# Changing a nanobody against a bacterial HTH ArsR-type domain-containing protein

The target was a bacterial HTH ArsR-type domain-containing protein: MDPWVFERAARVIRVLGHPLRLRILESLEIGERNVADLQDELEANQAVISQQLAILRAEDVVAARRDGPRGYYRIIEPKVSHILDCIRQCDLPGRNDLIPLAGLAVLGAGVGDRSDGPDGPPGRRPHP

The starting nanobody, numbered sequentially along its chain, was: EVQLVESGGGLVQAGGSLRLSCVASGINVETNVMAWYRQPPGNERDWVATILRDRIGYADSVKGRFTVSRDNAKNTLYLQMNSLEPEDTATYYCWDQYSGIWGQGTLVTVSS

This is the structural model for those sequences.
Amino acid sequence: MDPWVFERAARVIRVLGHPLRLRILESLEIGERNVADLQDELEANQAVISQQLAILRAEDVVAARRDGPRGYYRIIEPKVSHILDCIRQCDLPGRNDLIPLAGLAVLGAGVGDRSDGPDGPPGRRPHP
Amino acid sequence: EVQLVESGGGLVQAGGSLRLSCVASGINVETNVMAWYRQPPGNERDWVATILRDRIGYADSVKGRFTVSRDNAKNTLYLQMNSLEPEDTATYYCWDQYSGIWGQGTLVTVSS
Repeated sequence: MDPWVFERAARVIRVLGHPLRLRILESLEIGERNVADLQDELEANQAVISQQLAILRAEDVVAARRDGPRGYYRIIEPKVSHILDCIRQCDLPGRNDLIPLAGLAVLGAGVGDRSDGPDGPPGRRPHP
Repeated sequence: EVQLVESGGGLVQAGGSLRLSCVASGINVETNVMAWYRQPPGNERDWVATILRDRIGYADSVKGRFTVSRDNAKNTLYLQMNSLEPEDTATYYCWDQYSGIWGQGTLVTVSS
């Protein structure tokens, strides 16, 4: 694989590594939006939305066009749609990931009370 | 290889109707984010409508007059345009967001 592909992919992934930017991109997936549309849909203030759009535009993930006094945004980086599809199809554990490991008789460990650490380096998951 | 081929454009009188087709190959219109855009003469491309699975979004200027649909068996996206006005005059493009590929466009001219 061409190293340039990895460089671009890494920059796209880094830019998508922010919850509000992901929500903006999900909204843009079904059509163009201006800042007011995004502000209403995401219940976030205009300055925050504009700042995140500027970040996305600087990395060529979105493009803007003018319609009179308003700027409308669309996704122009094809990888975004693939990444959002992956996120939607993933069966991610909820906030209670500690409970299933403990209740599963400590699979990956043992039954009973055991040191936790389902996230992070080995030996801290699951269950202290 | 991804190809998008629009057709169905032509000259129509104001108040008339026209149906555009976008035949796709190399992608799946059922699962991809697909859109219609239009470029009025001397202007930038404007978003018209987007379809993602069962969700459809329309630009305010065409809501109630235009309808997007697809035929998954023919891998084809449609734009039904009713109550056409002279301001709908544009080259209409099909777009696949997953590949970033545009079709060649089909010209729609609405005469008053």

All structures and binding effects here are model predictions, and experiments might show something different.

## Round 1: T50L/G57R/S99D

Given T50L/G57R/S99D, predicted binding to the target dropped. The changes put a greasier side chain and a positive charge in CDR2, and a negative charge in CDR3. Neither the starting design nor the variant could be placed reliably on the target, so no contacts explained the drop. The starting design remained the template, the best design so far and the basis for the next round.

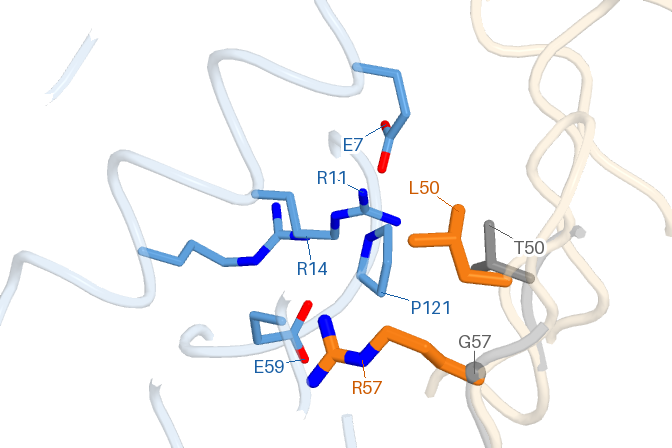
T50L and G57R near target Glu7, Arg11, Arg14 and Glu59, with the old binder laid onto the new pose; old side chains are gray, new ones orange and target residues blue. Here and below, any dashes link polar atoms that lie close in one sampled model; a bond that most other predictions lack is treated as absent in the text.

## Round 2: R55Q/S99A/G100P

Predicted binding by the R55Q/S99A/G100P variant trailed that of the template. CDR2 lost a positive charge, while CDR3 lost a hydroxyl and swapped a flexible glycine for a rigid proline. The binding position was still uncertain, leaving the cause unknown, and the changes were discarded.

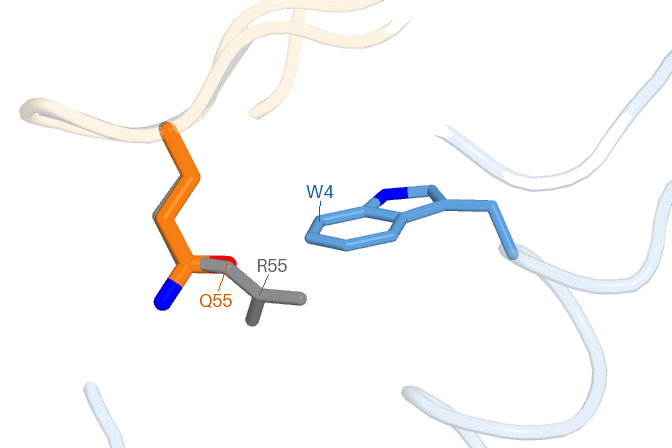
R55Q and target Trp4, with the old binder laid onto the new pose.

## Round 3: Q97M

The binder bearing Q97M was expected to stick to the target less well than the template. Methionine replaced a polar CDR3 side chain with a hydrophobic one of similar length. With no dependable pose before or after, the result had no structural explanation. Gln97 stayed.

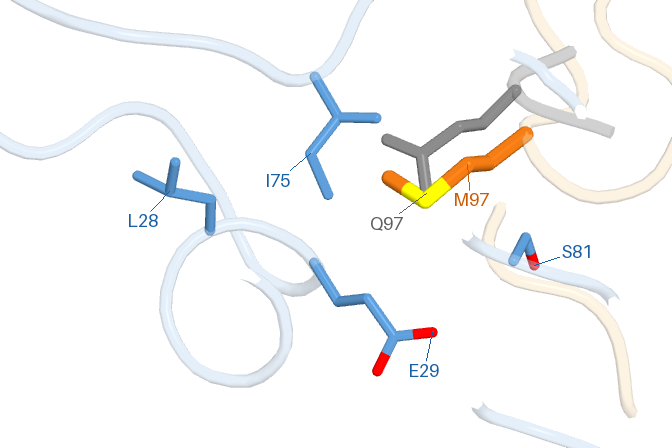
Q97M with target Leu28, Glu29, Ile75 and Ser81.

## Round 4: L52I/S99R

With L52I/S99R, modelled binding fell. The pair moved a side-chain branch closer to the backbone in CDR2 and added a positive charge to CDR3. Again the binder found no convincing place on the target, and the template was unchanged.

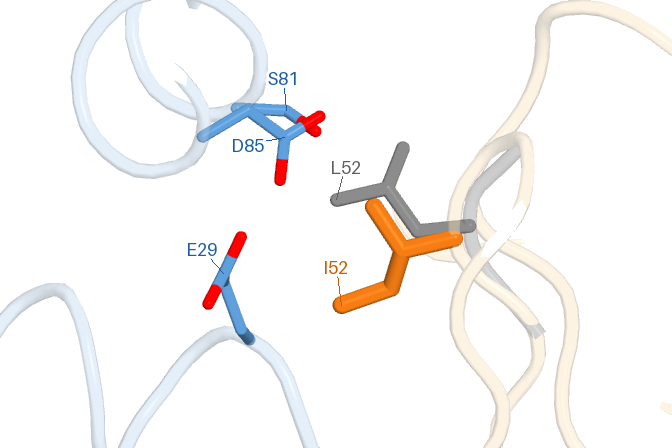
L52I near target Glu29, Ser81 and Asp85, with the old binder laid onto the new pose.

## Round 5: V29I/Y98R

Computed binding by the V29I/Y98R variant surpassed that of the template, and for the first time the binder settled into a credible pose. Its Ile29, in CDR1, made no lasting contact with the target. Arg98, in CDR3, brushed the target's Pro78 and His82.

Those residues lie in a helical stretch that also carries the target's Asp85, so a long, positive side chain may have suited the area better than tyrosine. The contacts were light, though, and this round could not separate the two changes. Both entered the template.

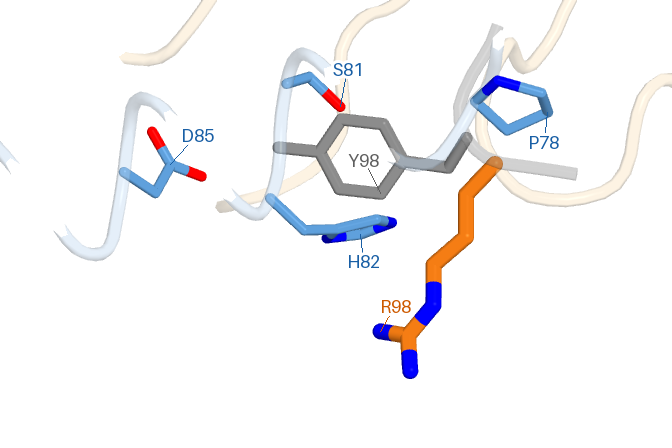
Y98R with target Pro78, Ser81, His82 and Asp85.

## Round 6: R98Y

The binder bearing R98Y was predicted to hold the target more weakly than the template. Restoring tyrosine removed the arginine that had grazed the target's Pro78 and His82, and the pose became uncertain again. Because the binder's Ile29 was still present, this isolated position 98: V29I alone was not enough, and the gain depended on the arginine. Arg98 was kept.

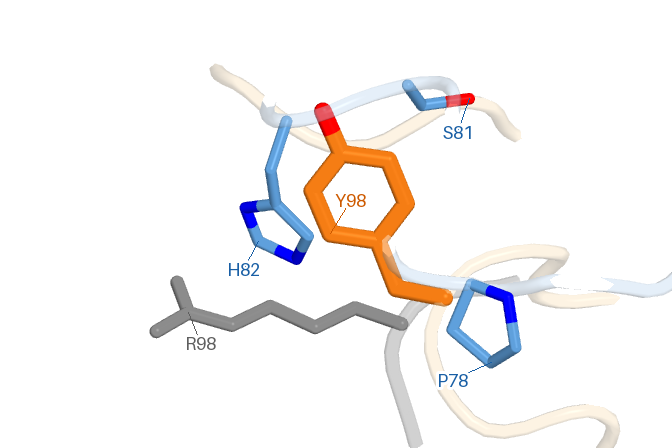
R98Y with target Pro78, Ser81 and His82.

## Round 7: I51V

Given I51V, predicted binding rose. This CDR2 position had no stable contact with the target as either isoleucine or valine, and the differences appeared elsewhere. The binder's Trp95 now packed against the target's Ile76, while its Arg53 came close to the target's Arg88, a pairing of like charges that would not normally help.

Trimming a methyl group may have let the binder sit a little differently, but any such effect was indirect. Val51 was carried forward.

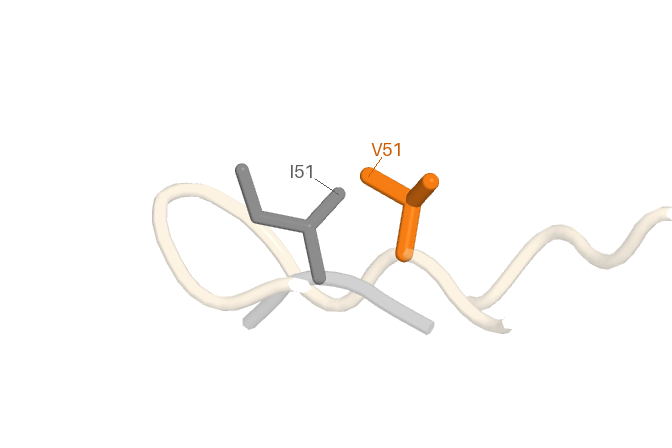
I51V, with no target residue close enough to be drawn.

## Round 8: R55F/G57H

Modelled binding by the R55F/G57H variant fell far behind that of the template. In CDR2, Arg55 had formed a salt bridge with the target's Glu29 and rested against Ile30, though it also lay near the target's Arg88. The binder's Gly57 had just skimmed Ile30.

With rings at both positions, the binder had no reliable pose. Phenylalanine could not keep the salt bridge, and histidine may have crowded a spot where glycine fitted. Either could have been responsible, and neither was kept.

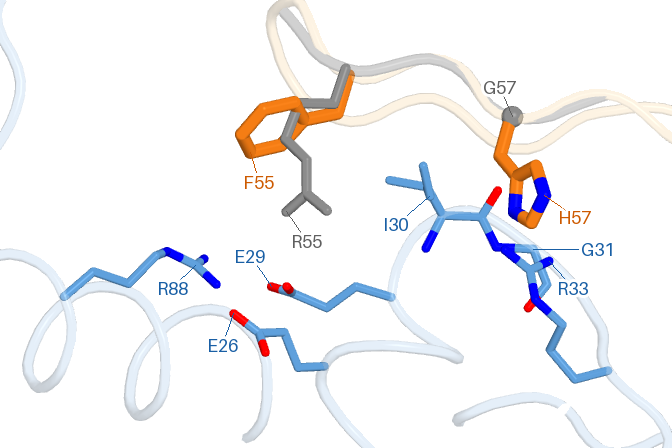
R55F and G57H laid onto the earlier design's pose, near target Glu26, Glu29, Ile30, Gly31, Arg33 and Arg88.

## Round 9: V33N/R55L/R98W

The binder bearing V33N/R55L/R98W was expected to stick far worse than the template. Its Val33, in CDR1, had lightly touched the target's Ser81, Arg55 had paired with Glu29, and Arg98 had leaned on Pro78. The variant lost its defined placement altogether.

Two positive charges disappeared at once from a binder facing acidic side chains. The loss of Arg98 was a likely contributor, given round 6, although the other changes could also have hurt. The template stood.

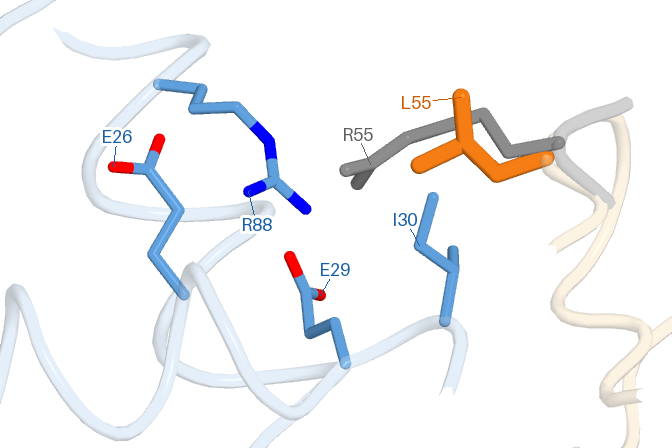
R55L laid onto the earlier design's pose, near target Glu26, Glu29, Ile30 and Arg88.

## Round 10: T50I/G57W

With T50I/G57W, computed binding dropped sharply. Both CDR2 positions had faced the target's Ile30, with Thr50 packed against it and Gly57 at the edge of contact. Larger hydrophobic groups might seem a natural match for an isoleucine, yet the variant had no trustworthy pose. There may simply have been too little room, especially for tryptophan in place of glycine. Both changes were dropped.

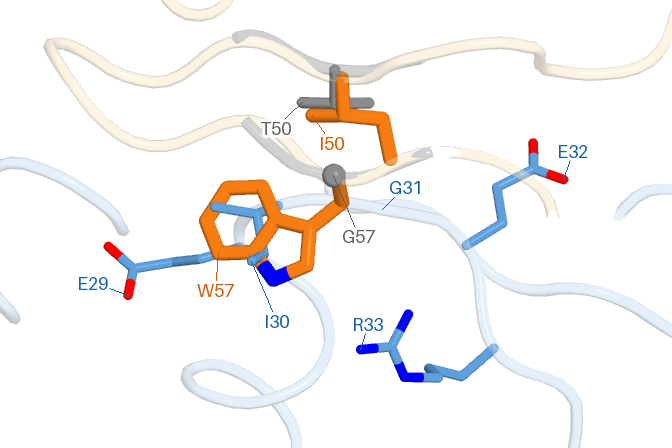
T50I and G57W laid onto the earlier design's pose, near target Glu29, Ile30, Gly31, Glu32 and Arg33.

## Round 11: M34L/R55Q/Q97M

Predicted binding by the M34L/R55Q/Q97M variant exceeded that of the template. Position 34, in CDR1, stayed off the interface. Gln55 kept the packing against the target's Ile30, giving up both the salt bridge to Glu29 and the proximity to Arg88.

In CDR3, Gln97 had hydrogen-bonded to the backbone of the target's Ile75 and packed against Ile75 and Ile76. Met97 lost that bond and instead nestled among Glu29, Ile75 and Ser81, a space that plausibly suited a flexible, nonpolar chain. The binder's Arg98 moved from Pro78 to pack against Ser81 and His82, hydrogen-bonding to Ser81, while its Trp95 left the target's Arg74 and Ile76.

All three changes joined the template, with none individually proven. Q97M alone had lowered predicted binding in round 3, so any benefit from it seemed to depend on the surrounding sequence.

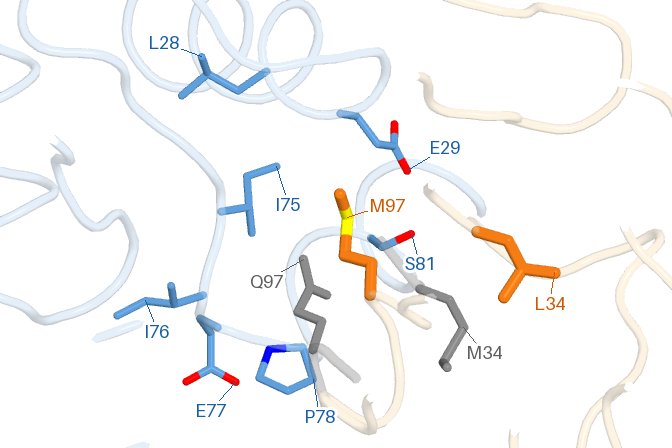
Q97M and M34L, with target Leu28, Glu29, Ile75, Ile76, Glu77, Pro78 and Ser81.

## Round 12: R53S/Q55R

The binder bearing R53S/Q55R was predicted to stick about as well as the template. In CDR2, Arg53 had formed a salt bridge with the target's Asp85 while sitting near Arg88, and serine gave up both the attraction and the repulsion. The restored Arg55 packed against Ile30 as glutamine had, without recovering its earlier salt bridge.

Instead, the binder's Arg98 paired with the target's Glu29 and gained a backbone hydrogen bond with His82. Gains and losses may have cancelled, and the template did not change.

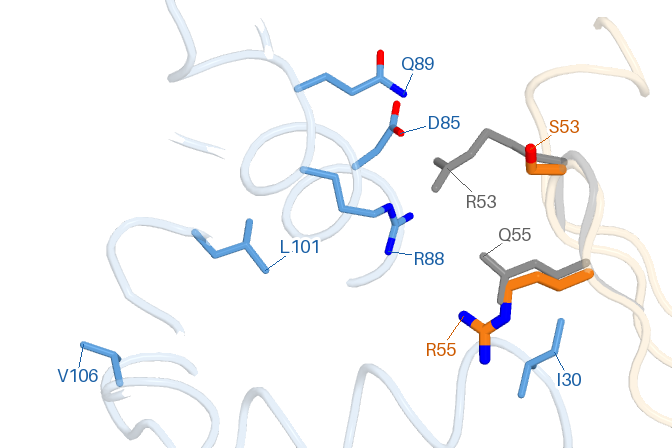
R53S and Q55R, with target Ile30, Asp85, Arg88, Gln89, Leu101 and Val106.

## Round 13: N32H/R53S/Q55R

Given N32H/R53S/Q55R, modelled binding improved. The pose shifted, but the contact changes echoed round 12: Ser53 let go of the target's Asp85 and Arg88, Arg55 lay against Ile30, and Arg98 gained its links to Glu29 and His82.

The only sequence difference from that variant was N32H in CDR1, which pointed to histidine as the deciding change in this background. Yet neither Asn32 nor His32 made steady contact with the target. An effect on loop shape was possible, but the contacts did not explain the gain. All three changes were carried forward.

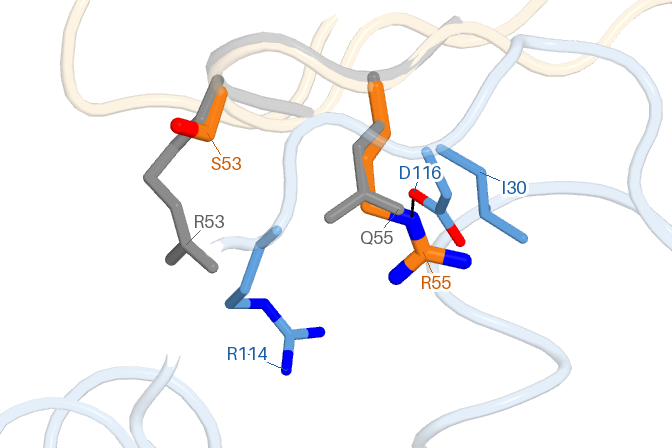
Q55R and R53S, with target Ile30, Arg114 and Asp116 and the old binder laid onto the new pose.

## Round 14: L52Y/D54G/G57T

Computed binding by the L52Y/D54G/G57T variant lagged far behind that of the template. The binder's Leu52 had packed against the target's Glu29 and Ile30, Gly57 had grazed Ile30, and Asp54 had no regular partner on the target.

After these CDR2 changes, no pose was convincing. Tyrosine and threonine may have added too much bulk around Ile30, and moving a glycine could have altered the loop's shape. The variant was set aside.

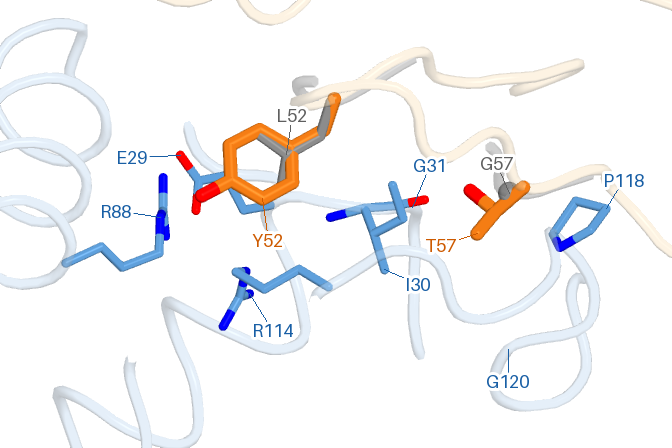
L52Y and G57T laid onto the earlier design's pose, near target residues including Glu29, Ile30, Gly31 and Arg88.

## Round 15: T50F/M97H

The binder bearing T50F/M97H was expected to grip the target far less well than the template. Its Thr50 had sat against the target's Ile30, and Met97 among Glu29, Ile75 and Ser81. The variant could not be positioned with confidence. Phenylalanine may have been too large for the first site, or histidine too rigid and polar for the second. Thr50 and Met97 stayed.

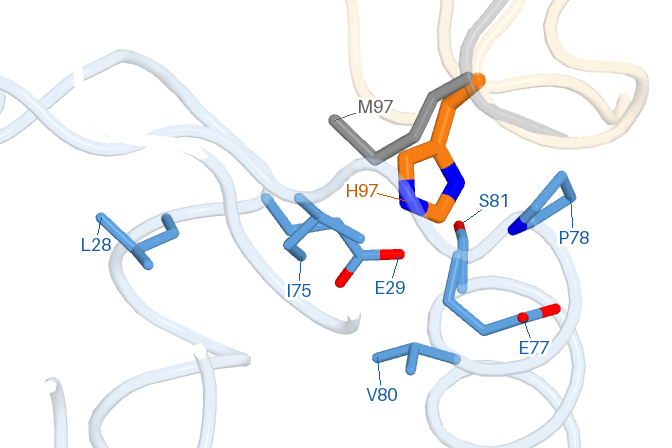
M97H laid onto the earlier design's pose, near target residues including Leu28, Glu29, Ile75 and Ser81.

## Round 16: V33T/R98V

With V33T/R98V, predicted binding fell steeply. The binder's Val33 had only brushed the target's Glu29 and Ser81. Arg98, by contrast, had formed salt bridges with Glu29 and Asp85, hydrogen-bonded to Ser81 and His82, and packed along that helix, despite the nearby Arg88.

The variant had no dependable pose. A short, uncharged valine could supply neither arginine's reach nor its salt bridges, making R98V the likelier cause, though V33T was not tested alone. Neither change was kept.

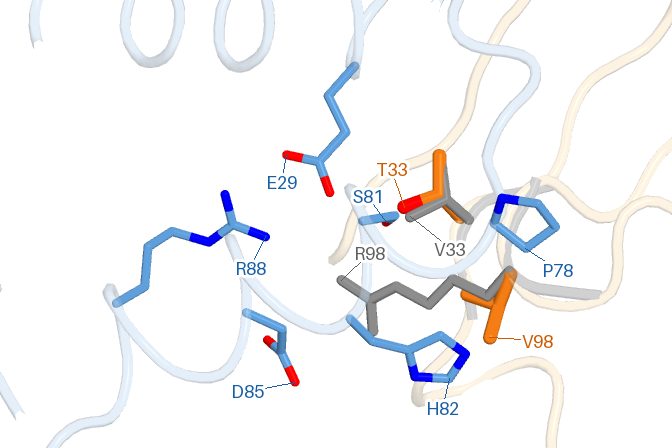
R98V and V33T laid onto the earlier design's pose, near target Glu29, Pro78, Ser81, His82, Asp85 and Arg88.

## The resulting design

The best design came from round 13 and carried V29I/N32H/M34L/I51V/R53S/Q97M/Y98R. Its predicted binding was far better than that of the start, with moderate confidence in the modelled interface.

Its sequence was: EVQLVESGGGLVQAGGSLRLSCVASGINIETHVLAWYRQPPGNERDWVATVLSDRIGYADSVKGRFTVSRDNAKNTLYLQMNSLEPEDTATYYCWDMRSGIWGQGTLVTVSS

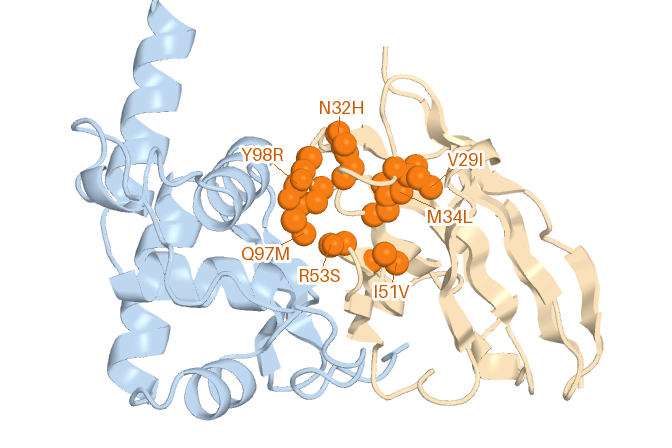
The whole final complex, with the target pale blue, the binder pale orange and side chains that differ from the start as orange spheres.

## What this target wants from a binder

The predictions favored arginine at binder position 98 most clearly. Its length and charge let it reach the target's Glu29 and Asp85 while lying along Ser81 and His82. Next door, the best design had a flexible, hydrophobic Met97 against the target's Glu29, Ile75 and Ser81, although methionine was not enough in the starting sequence.

Around the target's Ile30, the predictions favored a small Thr50, an aliphatic Leu52 and a glycine at 57. Position 55 accepted arginine or glutamine, both able to lay a long polar side chain against Ile30. Salt bridges from binder positions 53 and 55 were dispensable in the designs that did without them and improved. Away from the interface, Val51 and His32 were favored for reasons the contacts left unclear.

The unchanged framework completed the interface. The binder's Tyr37 hydrogen-bonded to the target's Glu32 and packed against it and Arg74, Trp47 covered the Gly31–Glu32 loop, and Asp46 formed a salt bridge with Arg65. Alternatives to these aromatic and acidic side chains were never tested.

The predictions argued against replacing Arg98, and against extra bulk at binder positions 50, 52 and 57. That second warning rests on combined changes, but every variant that enlarged one of those side chains fared worse than its template.